# Antibody variants against an N-acetyltransferase domain-containing protein

The target is an N-acetyltransferase domain-containing protein from Acidobacteriaceae, and the sequence used may be one domain of it. The site spans several β-strands, a helical surface and nearby loops, mixing charged and hydrophobic side chains.

Target sequence: MMNNDPSQKLMGRFKIEREGQISYLAYEIDGHKSISLLHTKVAPALRSRGIATELAQMAFEYAKENHLKVEIICPFVYHFLNKHPEYKPLVRTSSAYNPAASTNSR

Starting antibody Fv: VH: EVKLLESGPGLVQPSQTLSLTCTVSGFSLTMSWVSWVRQPPGKGLEWIAAIEYNGDKNYNSALKSRLSINRDTSKSQVFLKMNSLQTEDTAIYFCTREEPGLGGDYWGPGTMVTVSS VL: DIQMTQSPPSLSASLGDKVTITCQASQDVDDELAWYQQKPGKAPRQLIRYASQLELGTPSRFSGSGSGRDFSFSISNVASEDIASYYCLQEYSPKTFGAGTKLEIK

A model of the two together, with the target as the first chain:
């Protein structure tokens, strides 16, 4: 696996640090075209404080500012999108994640 | 294209206040962390301070009482102030952008600050 | 604060050697550790993020490993362009660098 290949995806994280704890939303960027939002890790002590929502919002605003199409892998980000339909035009239609969106009532 | 450029006074005297500016382009300060790192001549790297995307600030504990980091997001500038300068504060001062971003990390070229009477 | 103990402080290697540099954190930093290269007179360059993920453009002869408190960085097939100082950085605030390792080619 060749990490120095120019066609390889760049891995990164949107991060928030609160009270000495790091929470993040992991991503991959594919050649300045698209960003895949992979998974969210919120520090256990900081859960239920809106940090995952902040991270998702950062990701969509970053994609908008940088003209990236969004692929959603992370279930939380899909949930965020449903509550923030203004970001739907950024999402790549051929790769939309939808693992249980119609049945997730909680 | 992401760029960072430090500017500062060059030569300052002990007990004075250092004021440094990092001017950035190619990214929004509201979407990234910007940090200051210094390096005394012939010595290692020392992280000094950061300002997070939302304006939250973090400081090197040993220097915290003398440091202030601020920003003007509309001018794409980050500022570092350090009070009560000593000769030991002589160093190259770098600003750097931390995630998120496309490809690698980004650093300014650094600005030399000499504290000498 | 999290202290980073980096060793050795200097290395002398022949071309083609494998060298290993270690960093030990005074407390658990998960995978929030990066490795930097600094050539004389230049700004540092991040080679590895998240303990083991090579940055785009980092040659595959560089590698990193570890999690928690103990981290290693290796260069296989040391080349003349690898003459530099190397630093680990733990990413929790306040961030702290290791003391550095100067690599020379004999």
């Amino acid at each position: 696996m060749m990490n120095n290949d120019p066609s390889q995806k760049l891995m990164g994280r949107f991060k928030i640090e609160r009270e000495g704890q790091i929470s993040y939303l992991a991503y991959e960027i594919d050649g300045h075209k698209s960003i895949s939002l992979l998974h969210t890790k919120v520090a256990p002590a900081l859960r239920s404080r809106g940090i995952a929502t902040e991270l998702a919002q950062m990701a969509f605003e970053y994609a908008k500012e940088n003209h990236l199409k969004v692929e959603i892998i992370c279930p939380f980000v899909y949930h965020f999108l449903n509550k923030h339909p203004e970001y739907k035009p950024l999402v790549r239609t051929s790769s939309a994640y939808n693992p249980a969106a119609s049945t997730n009532s909680r | 294209e992401v760029k960072l450029l430090e500017s500062g006074p060059g030569l300052v005297q002990p007990s004075q206040t250092l004021s440094l500016t990092c001017t950035v382009s190619g990214f929004s300060l509201t979407m990234s962390w910007v940090s200051w790192v210094r390096q005394p001549p012939g010595k290692g790297l020392e992280w000094i301070a950061a300002i997070e995307y939302n304006g939250d600030k973090n400081y090197n504990s040993a220097l915290k009482s003398r440091l202030s980091i601020n920003r003007d997001t509309s001018k794409s500038q980050v500022f570092l102030k350090m009070n009560s300068l000593q000769t030991e504060d002589t160093a190259i001062y770098f600003c750097t952008r931390e995630e998120p971003g496309l490809g690698g990390d980004y650093w300014g070229p650094g600005t030399m600050v000499t504290v000498s009477s | 604060d999290i202290q980073m103990t980096q060793s050795p402080p200097s290395l002398s290697a022949s071309l083609g050697d494998k060298v290993t540099i270690t960093c030990q954190a005074s407390q658990d930093v998960d995978d929030e550790l990066a490795w930097y290269q600094q050539k004389p007179g230049k700004a540092p360059r991040q080679l590895i993020r998240y303990a083991s993920q090579l940055e785009l453009g980092t040659p595959s002869r560089f590698s990193g490993s570890g999690s928690g408190r103990d981290f290693s960085f290796s260069i296989s097939n040391v080349a003349s362009e690898d003459i530099a100082s190397y630093y680990c950085l733990q990413e929790y605030s306040p961030k702290t660098f290791g003391a550095g390792t100067k690599l020379e080619i004999k």

Structures and outcomes here all come from computation, not from measurements of binding. Numbering is sequential along each chain. Antibody residues are marked VH or VL, and unmarked residues belong to the target. Each variant is made from, and compared with, the current lead, initially the starting design.

## VL p.Leu56Tyr

What does tyrosine do at this CDR-L2 position?

Predicted binding is essentially unchanged, so the starting design remains the lead. Leucine only grazes target Asn4 and Asp5, whereas tyrosine rests against Leu10. The ring finds a hydrophobic partner, but to no evident benefit.

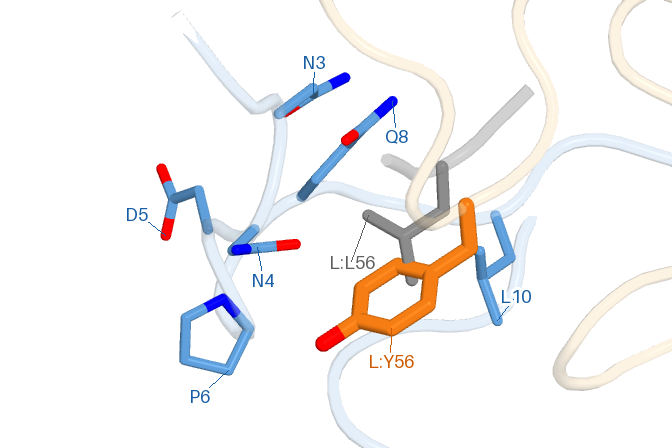
VL p.Leu56Tyr near target Asn4, Asp5 and Leu10, with the old side chain gray, the new one orange and target residues blue. Throughout, dashed lines are the polar contacts of just the one model drawn; the description keeps to bonds found in a majority of the models.

## VH p.Pro100Arg

How does arginine fare in place of this CDR-H3 proline?

It scores far below the current lead. Proline nestles against target Phe14, Tyr27 and Tyr62, while the arginine variant cannot be placed reliably. A compact, rigid ring probably suits this aromatic patch better than a long, charged chain.

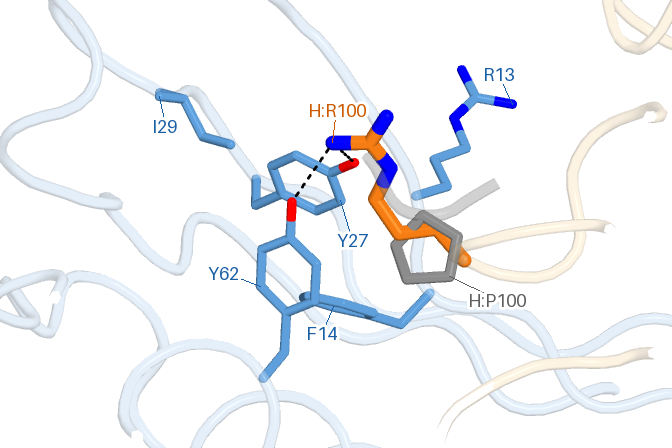
VH p.Pro100Arg with target Phe14, Tyr27 and Tyr62.

## VH p.Ser28Thr

Does an added methyl group in CDR-H1 matter?

The change is predicted to be tolerated, with no real gain, and is not kept. Serine makes only glancing contact with target Glu65, and threonine hydrogen-bonds to it. Such a bond may do little more than replace one with water.

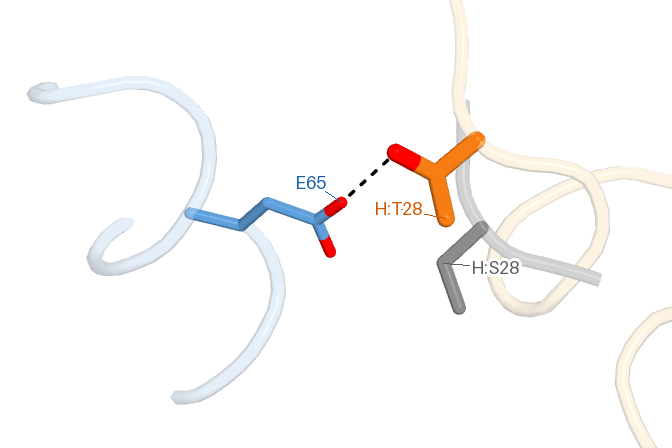
VH p.Ser28Thr beside target Glu65.

## VH p.Gly101Lys

What follows from giving this CDR-H3 glycine a long, basic side chain?

Predicted binding is improved, and the variant becomes the current lead. The backbone hydrogen bond to target Tyr27 persists, and the gains appear at neighbouring positions. VH Glu99 now lies against Lys15 and forms a salt bridge with it, while VH Leu102 packs against Tyr27. Lysine may therefore act by adjusting the loop's shape or placement.

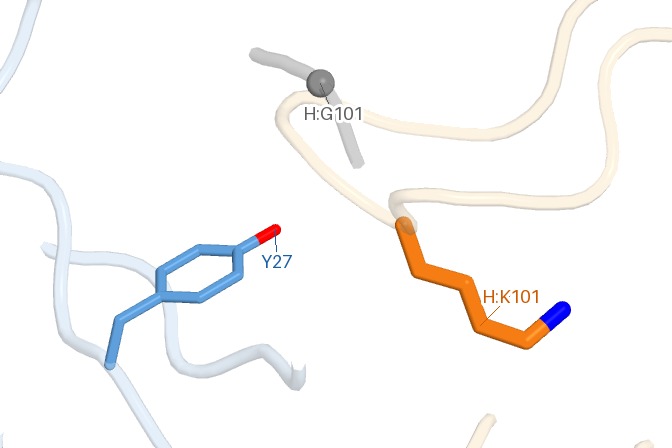
VH p.Gly101Lys near target Tyr27, with the old binder superimposed on the new pose.

## VH p.Asn54Val

Can valine stand in for this CDR-H2 asparagine?

The variant is predicted to bind worse and is set aside. Either side chain merely brushes target Arg18 and Glu54, so the contacts do not explain the drop.

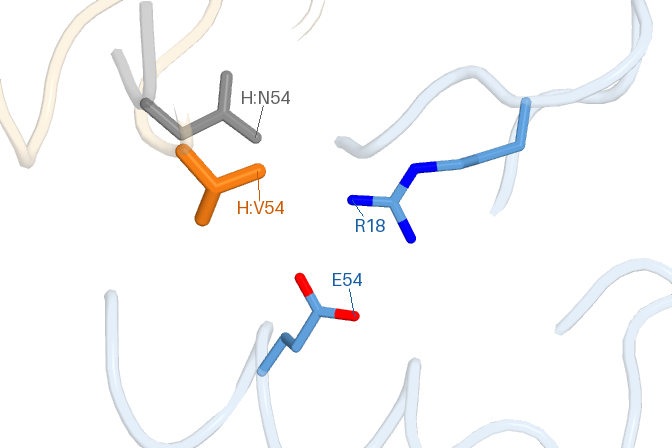
VH p.Asn54Val with target Arg18 and Glu54.

## VL p.Asp31Ala

What happens when this CDR-L1 aspartate is trimmed to alanine?

Predicted binding is greatly reduced. Aspartate forms a salt bridge with target Arg13, whereas alanine has no lasting contact. An unfavourable approach between VH Glu52 and target Glu17 also disappears, but that relief apparently cannot make up for the lost charge pair.

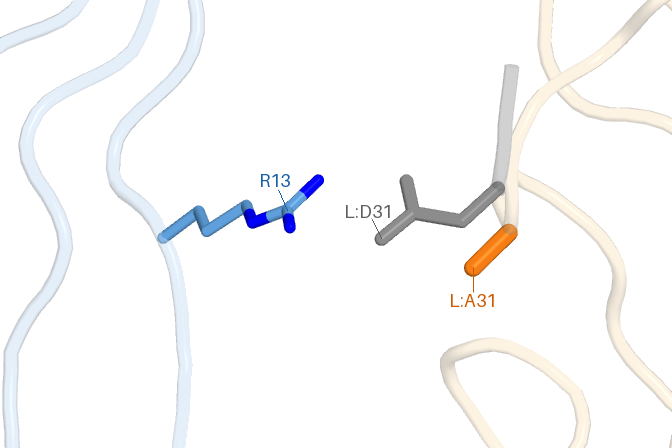
VL p.Asp31Ala beside target Arg13.

## VL p.Leu56Pro

How does proline compare with leucine in CDR-L2?

It scores below the current lead, in which leucine now packs against target Asn3. Proline contacts Leu10 instead. Tyrosine reached Leu10 without penalty in the starting design, so the cost may lie in proline's constrained backbone.

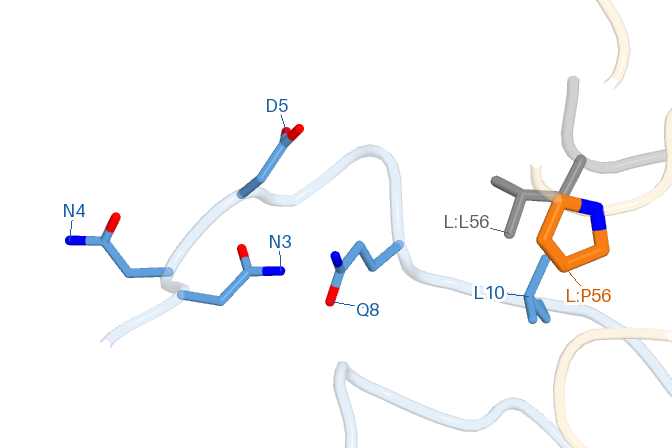
VL p.Leu56Pro with target Asn3 and Leu10.

## VH p.Glu99Met

What is the effect of exchanging this CDR-H3 acid for methionine?

The change is predicted to be damaging. Methionine packs against target Phe14, Lys15 and Met58, but cannot keep glutamate's salt bridge to Lys15. The broader hydrophobic contact seems a poor trade for a polar, charged group here.

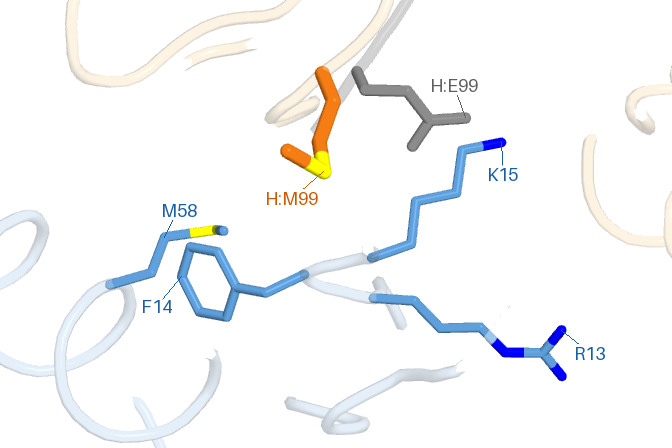
VH p.Glu99Met among target Phe14, Lys15 and Met58.

## VL p.Ser93Lys

How does lysine perform at this CDR-L3 position?

The variant is predicted to bind much worse. Serine hydrogen-bonds to target Glu17 through its backbone and side chain, while lysine only skims Glu17 and Gly20, forming no salt bridge. VH Glu52 gains packing on Glu17 and a hydrogen bond to its backbone, but VL Glu32 and VL Tyr92 lose their hold on Ile22. The longer side chain probably disturbs a close fit despite its complementary charge.

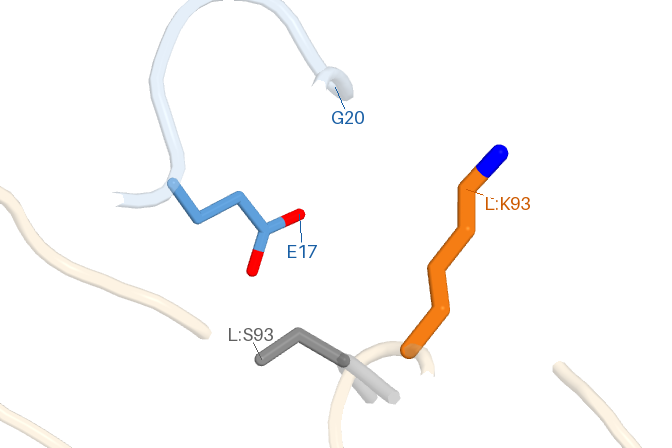
VL p.Ser93Lys near target Glu17 and Gly20, with the old binder superimposed on the new pose.

## VH p.Tyr53His

Does a smaller ring in CDR-H2 make a difference?

Predicted binding is about the same, and the current lead stays. Histidine retains the packing on target Ile16 and Met58 but loses the hydrogen bond to Glu54. Elsewhere, the backbones of VL Thr58 and target Asn3 become hydrogen-bonded. Ring packing may matter more here than the hydroxyl.

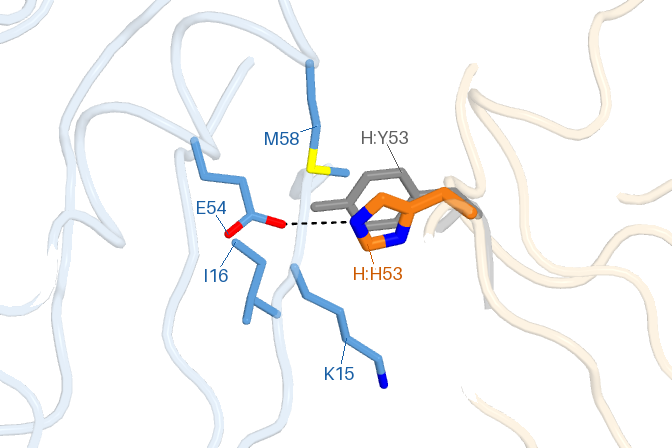
VH p.Tyr53His with target Ile16, Glu54 and Met58.

## VL p.Glu55Asn

What comes of replacing this CDR-L2 glutamate with a shorter, neutral residue?

Predicted binding is reduced. Neither residue touches the target consistently, yet CDR-H3 contacts shift. VH Glu99 leaves Lys15, losing its salt bridge, and VH Leu102 leaves Tyr27. Instead, the VH Pro100 backbone hydrogen-bonds to Tyr27, while VH Lys101 packs on Ile29 and bonds to Tyr62 through its backbone. The glutamate may help position CDR-H3 indirectly.

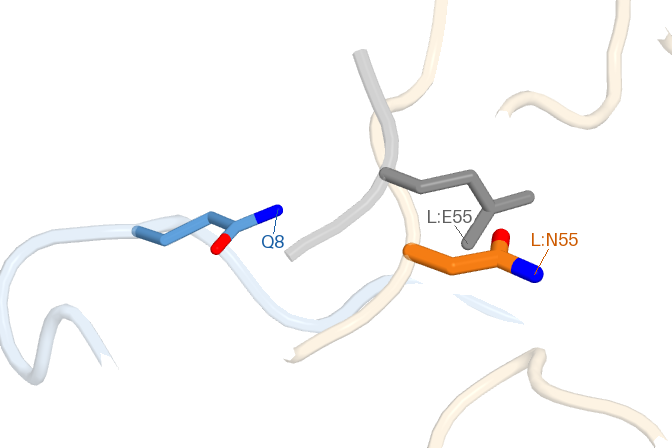
VL p.Glu55Asn with target Gln8.

## VL p.Asp31Gly

What if this CDR-L1 side chain is removed altogether?

The variant scores below the current lead, though less steeply than the alanine version. The salt bridge to target Arg13 is again lost, with nothing in its place, which suggests that the charge matters. The contacts do not show why glycine costs less.

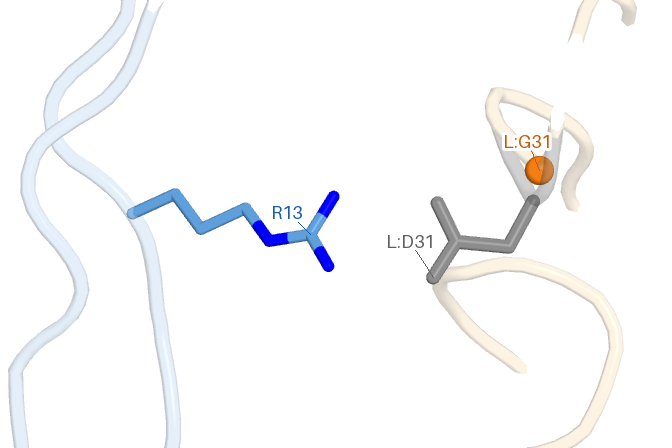
VL p.Asp31Gly beside target Arg13.

## VL p.Glu91Pro

How does CDR-L3 respond to proline here?

The change is predicted to be severely damaging. In the current lead, glutamate holds target Lys15 through a salt bridge and a backbone hydrogen bond. With proline, which removes the charge and restricts the backbone, no dependable pose emerges.

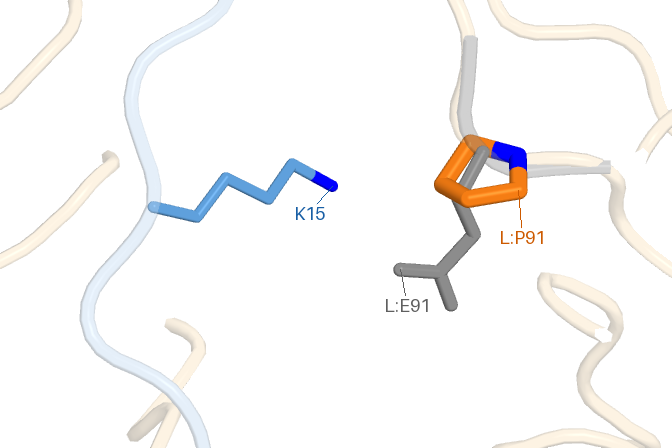
VL p.Glu91Pro near target Lys15, with the variant superimposed on the earlier design's pose.

## VL p.Glu91Tyr

What about tyrosine at the same position?

Predicted binding falls sharply, and the complex is again too uncertain to interpret. Tyrosine can hydrogen-bond and has an ordinary backbone, but it is bulky and offers target Lys15 no negative charge.

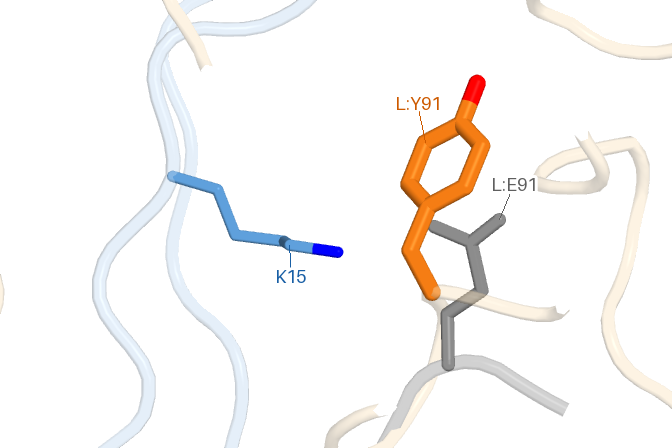
VL p.Glu91Tyr with target Lys15.

## VL p.Glu91Val

And how does the smaller valine fare?

It too scores far below the current lead, with no trustworthy placement. Proline, tyrosine and valine differ widely in shape but all lack the carboxylate, making the lost pairing with target Lys15 the likeliest shared cause.

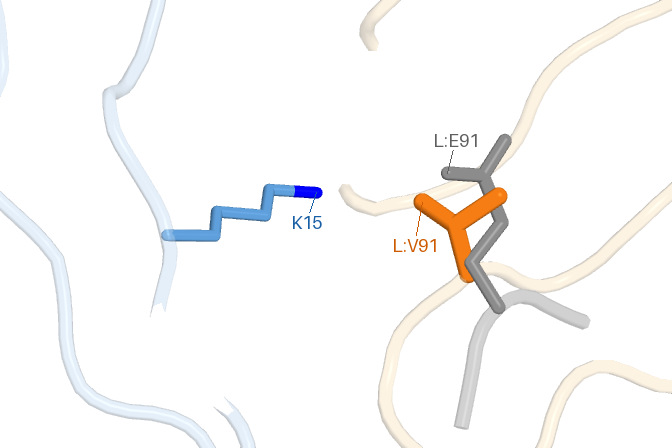
VL p.Glu91Val with target Lys15.

## VL p.Glu55Leu

What does leucine do in place of this CDR-L2 glutamate?

The variant is predicted to bind far worse. Like glutamate, leucine has no stable target contact. As with asparagine, VH Glu99 parts from Lys15 and VH Leu102 from Tyr27, while the VH Pro100 backbone bonds to Tyr27 and VH Lys101 meets Ile29. VH Leu102 also settles against His32. Both replacements point to an indirect role for the acid, though the contacts leave leucine's larger penalty unexplained.

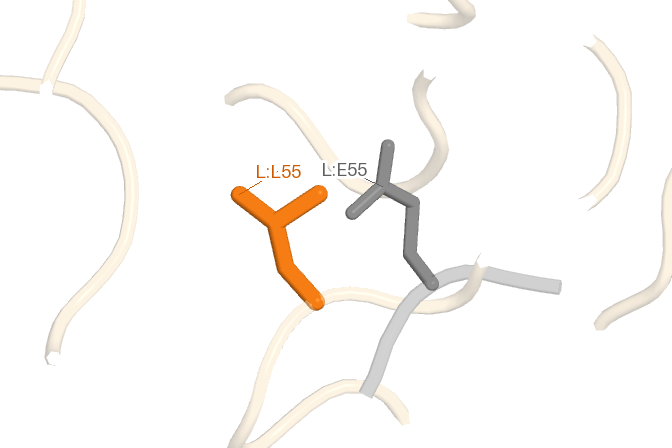
VL p.Glu55Leu, with no target residue close enough to be drawn.

## VL p.Arg49Lys

Does swapping one basic residue for another in the framework matter?

The change is predicted to be advantageous, and the variant becomes the current lead. Lysine preserves the hydrogen bond to the backbone of target Met11. VH Glu99 trades its packing and salt bridge with Lys15 for a hydrogen bond to the Arg13 backbone. VH Leu102 leaves Tyr27 and bonds to Tyr62 through its own backbone.

The slimmer side chain may let CDR-H3 settle more favourably. Since the VH Glu99 salt bridge proves dispensable here, its loss may not fully explain the earlier setbacks at VH 99 and VL 55.

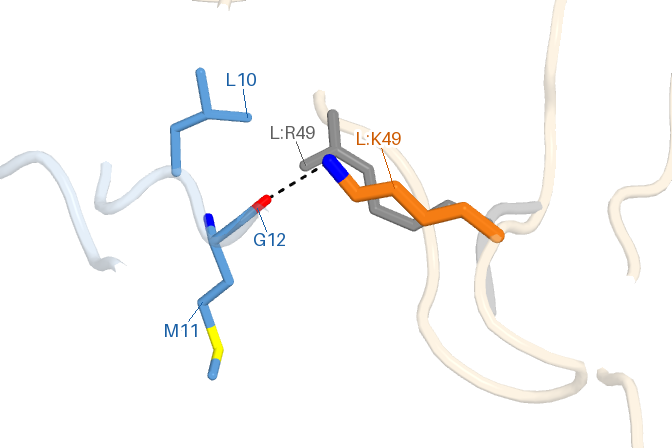
VL p.Arg49Lys with target Leu10, Met11 and Gly12.

## The resulting design

The best design overall carries VH p.Gly101Lys + VL p.Arg49Lys. It is predicted to bind much better than the starting design, with moderate confidence in the modelled interface.

Final sequence: VH: EVKLLESGPGLVQPSQTLSLTCTVSGFSLTMSWVSWVRQPPGKGLEWIAAIEYNGDKNYNSALKSRLSINRDTSKSQVFLKMNSLQTEDTAIYFCTREEPKLGGDYWGPGTMVTVSS VL: DIQMTQSPPSLSASLGDKVTITCQASQDVDDELAWYQQKPGKAPRQLIKYASQLELGTPSRFSGSGSGRDFSFSISNVASEDIASYYCLQEYSPKTFGAGTKLEIK

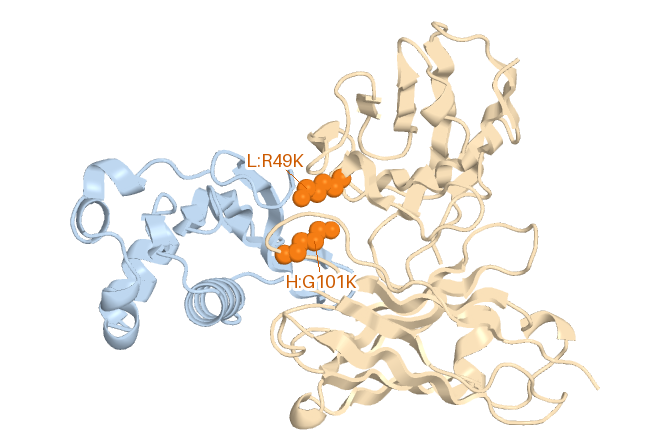
The whole final complex, with the target pale blue, the binder pale orange and the side chains that differ from the start as orange spheres.

## What this target wants from a binder

The predictions favor acidic side chains facing target Arg13 and Lys15. VL Asp31 and the untested VL Glu32 provide salt bridges there. VL Glu91 also appears important, although its Lys15 contact is seen in the intermediate lead and is not among the final design's main contacts.

The aromatic patch of Phe14, Tyr27 and Tyr62 favors compact VH Pro100, while Ile16 and Met58 accept either tyrosine or histidine at VH 53. Glu17 is best met by the small, hydrogen-bonding VL Ser93. Lysine is preferred at VH 101 and VL 49, apparently for its influence on CDR-H3 contacts, and glutamate at VH 99 and VL 55.

The predictions argue against neutralizing the tested acids, putting long basic side chains at VH 100 or VL 93, and introducing valine at VH 54 or proline at VL 56. Extra contacts at VH 28 or VL 56 bring no predicted gain by themselves.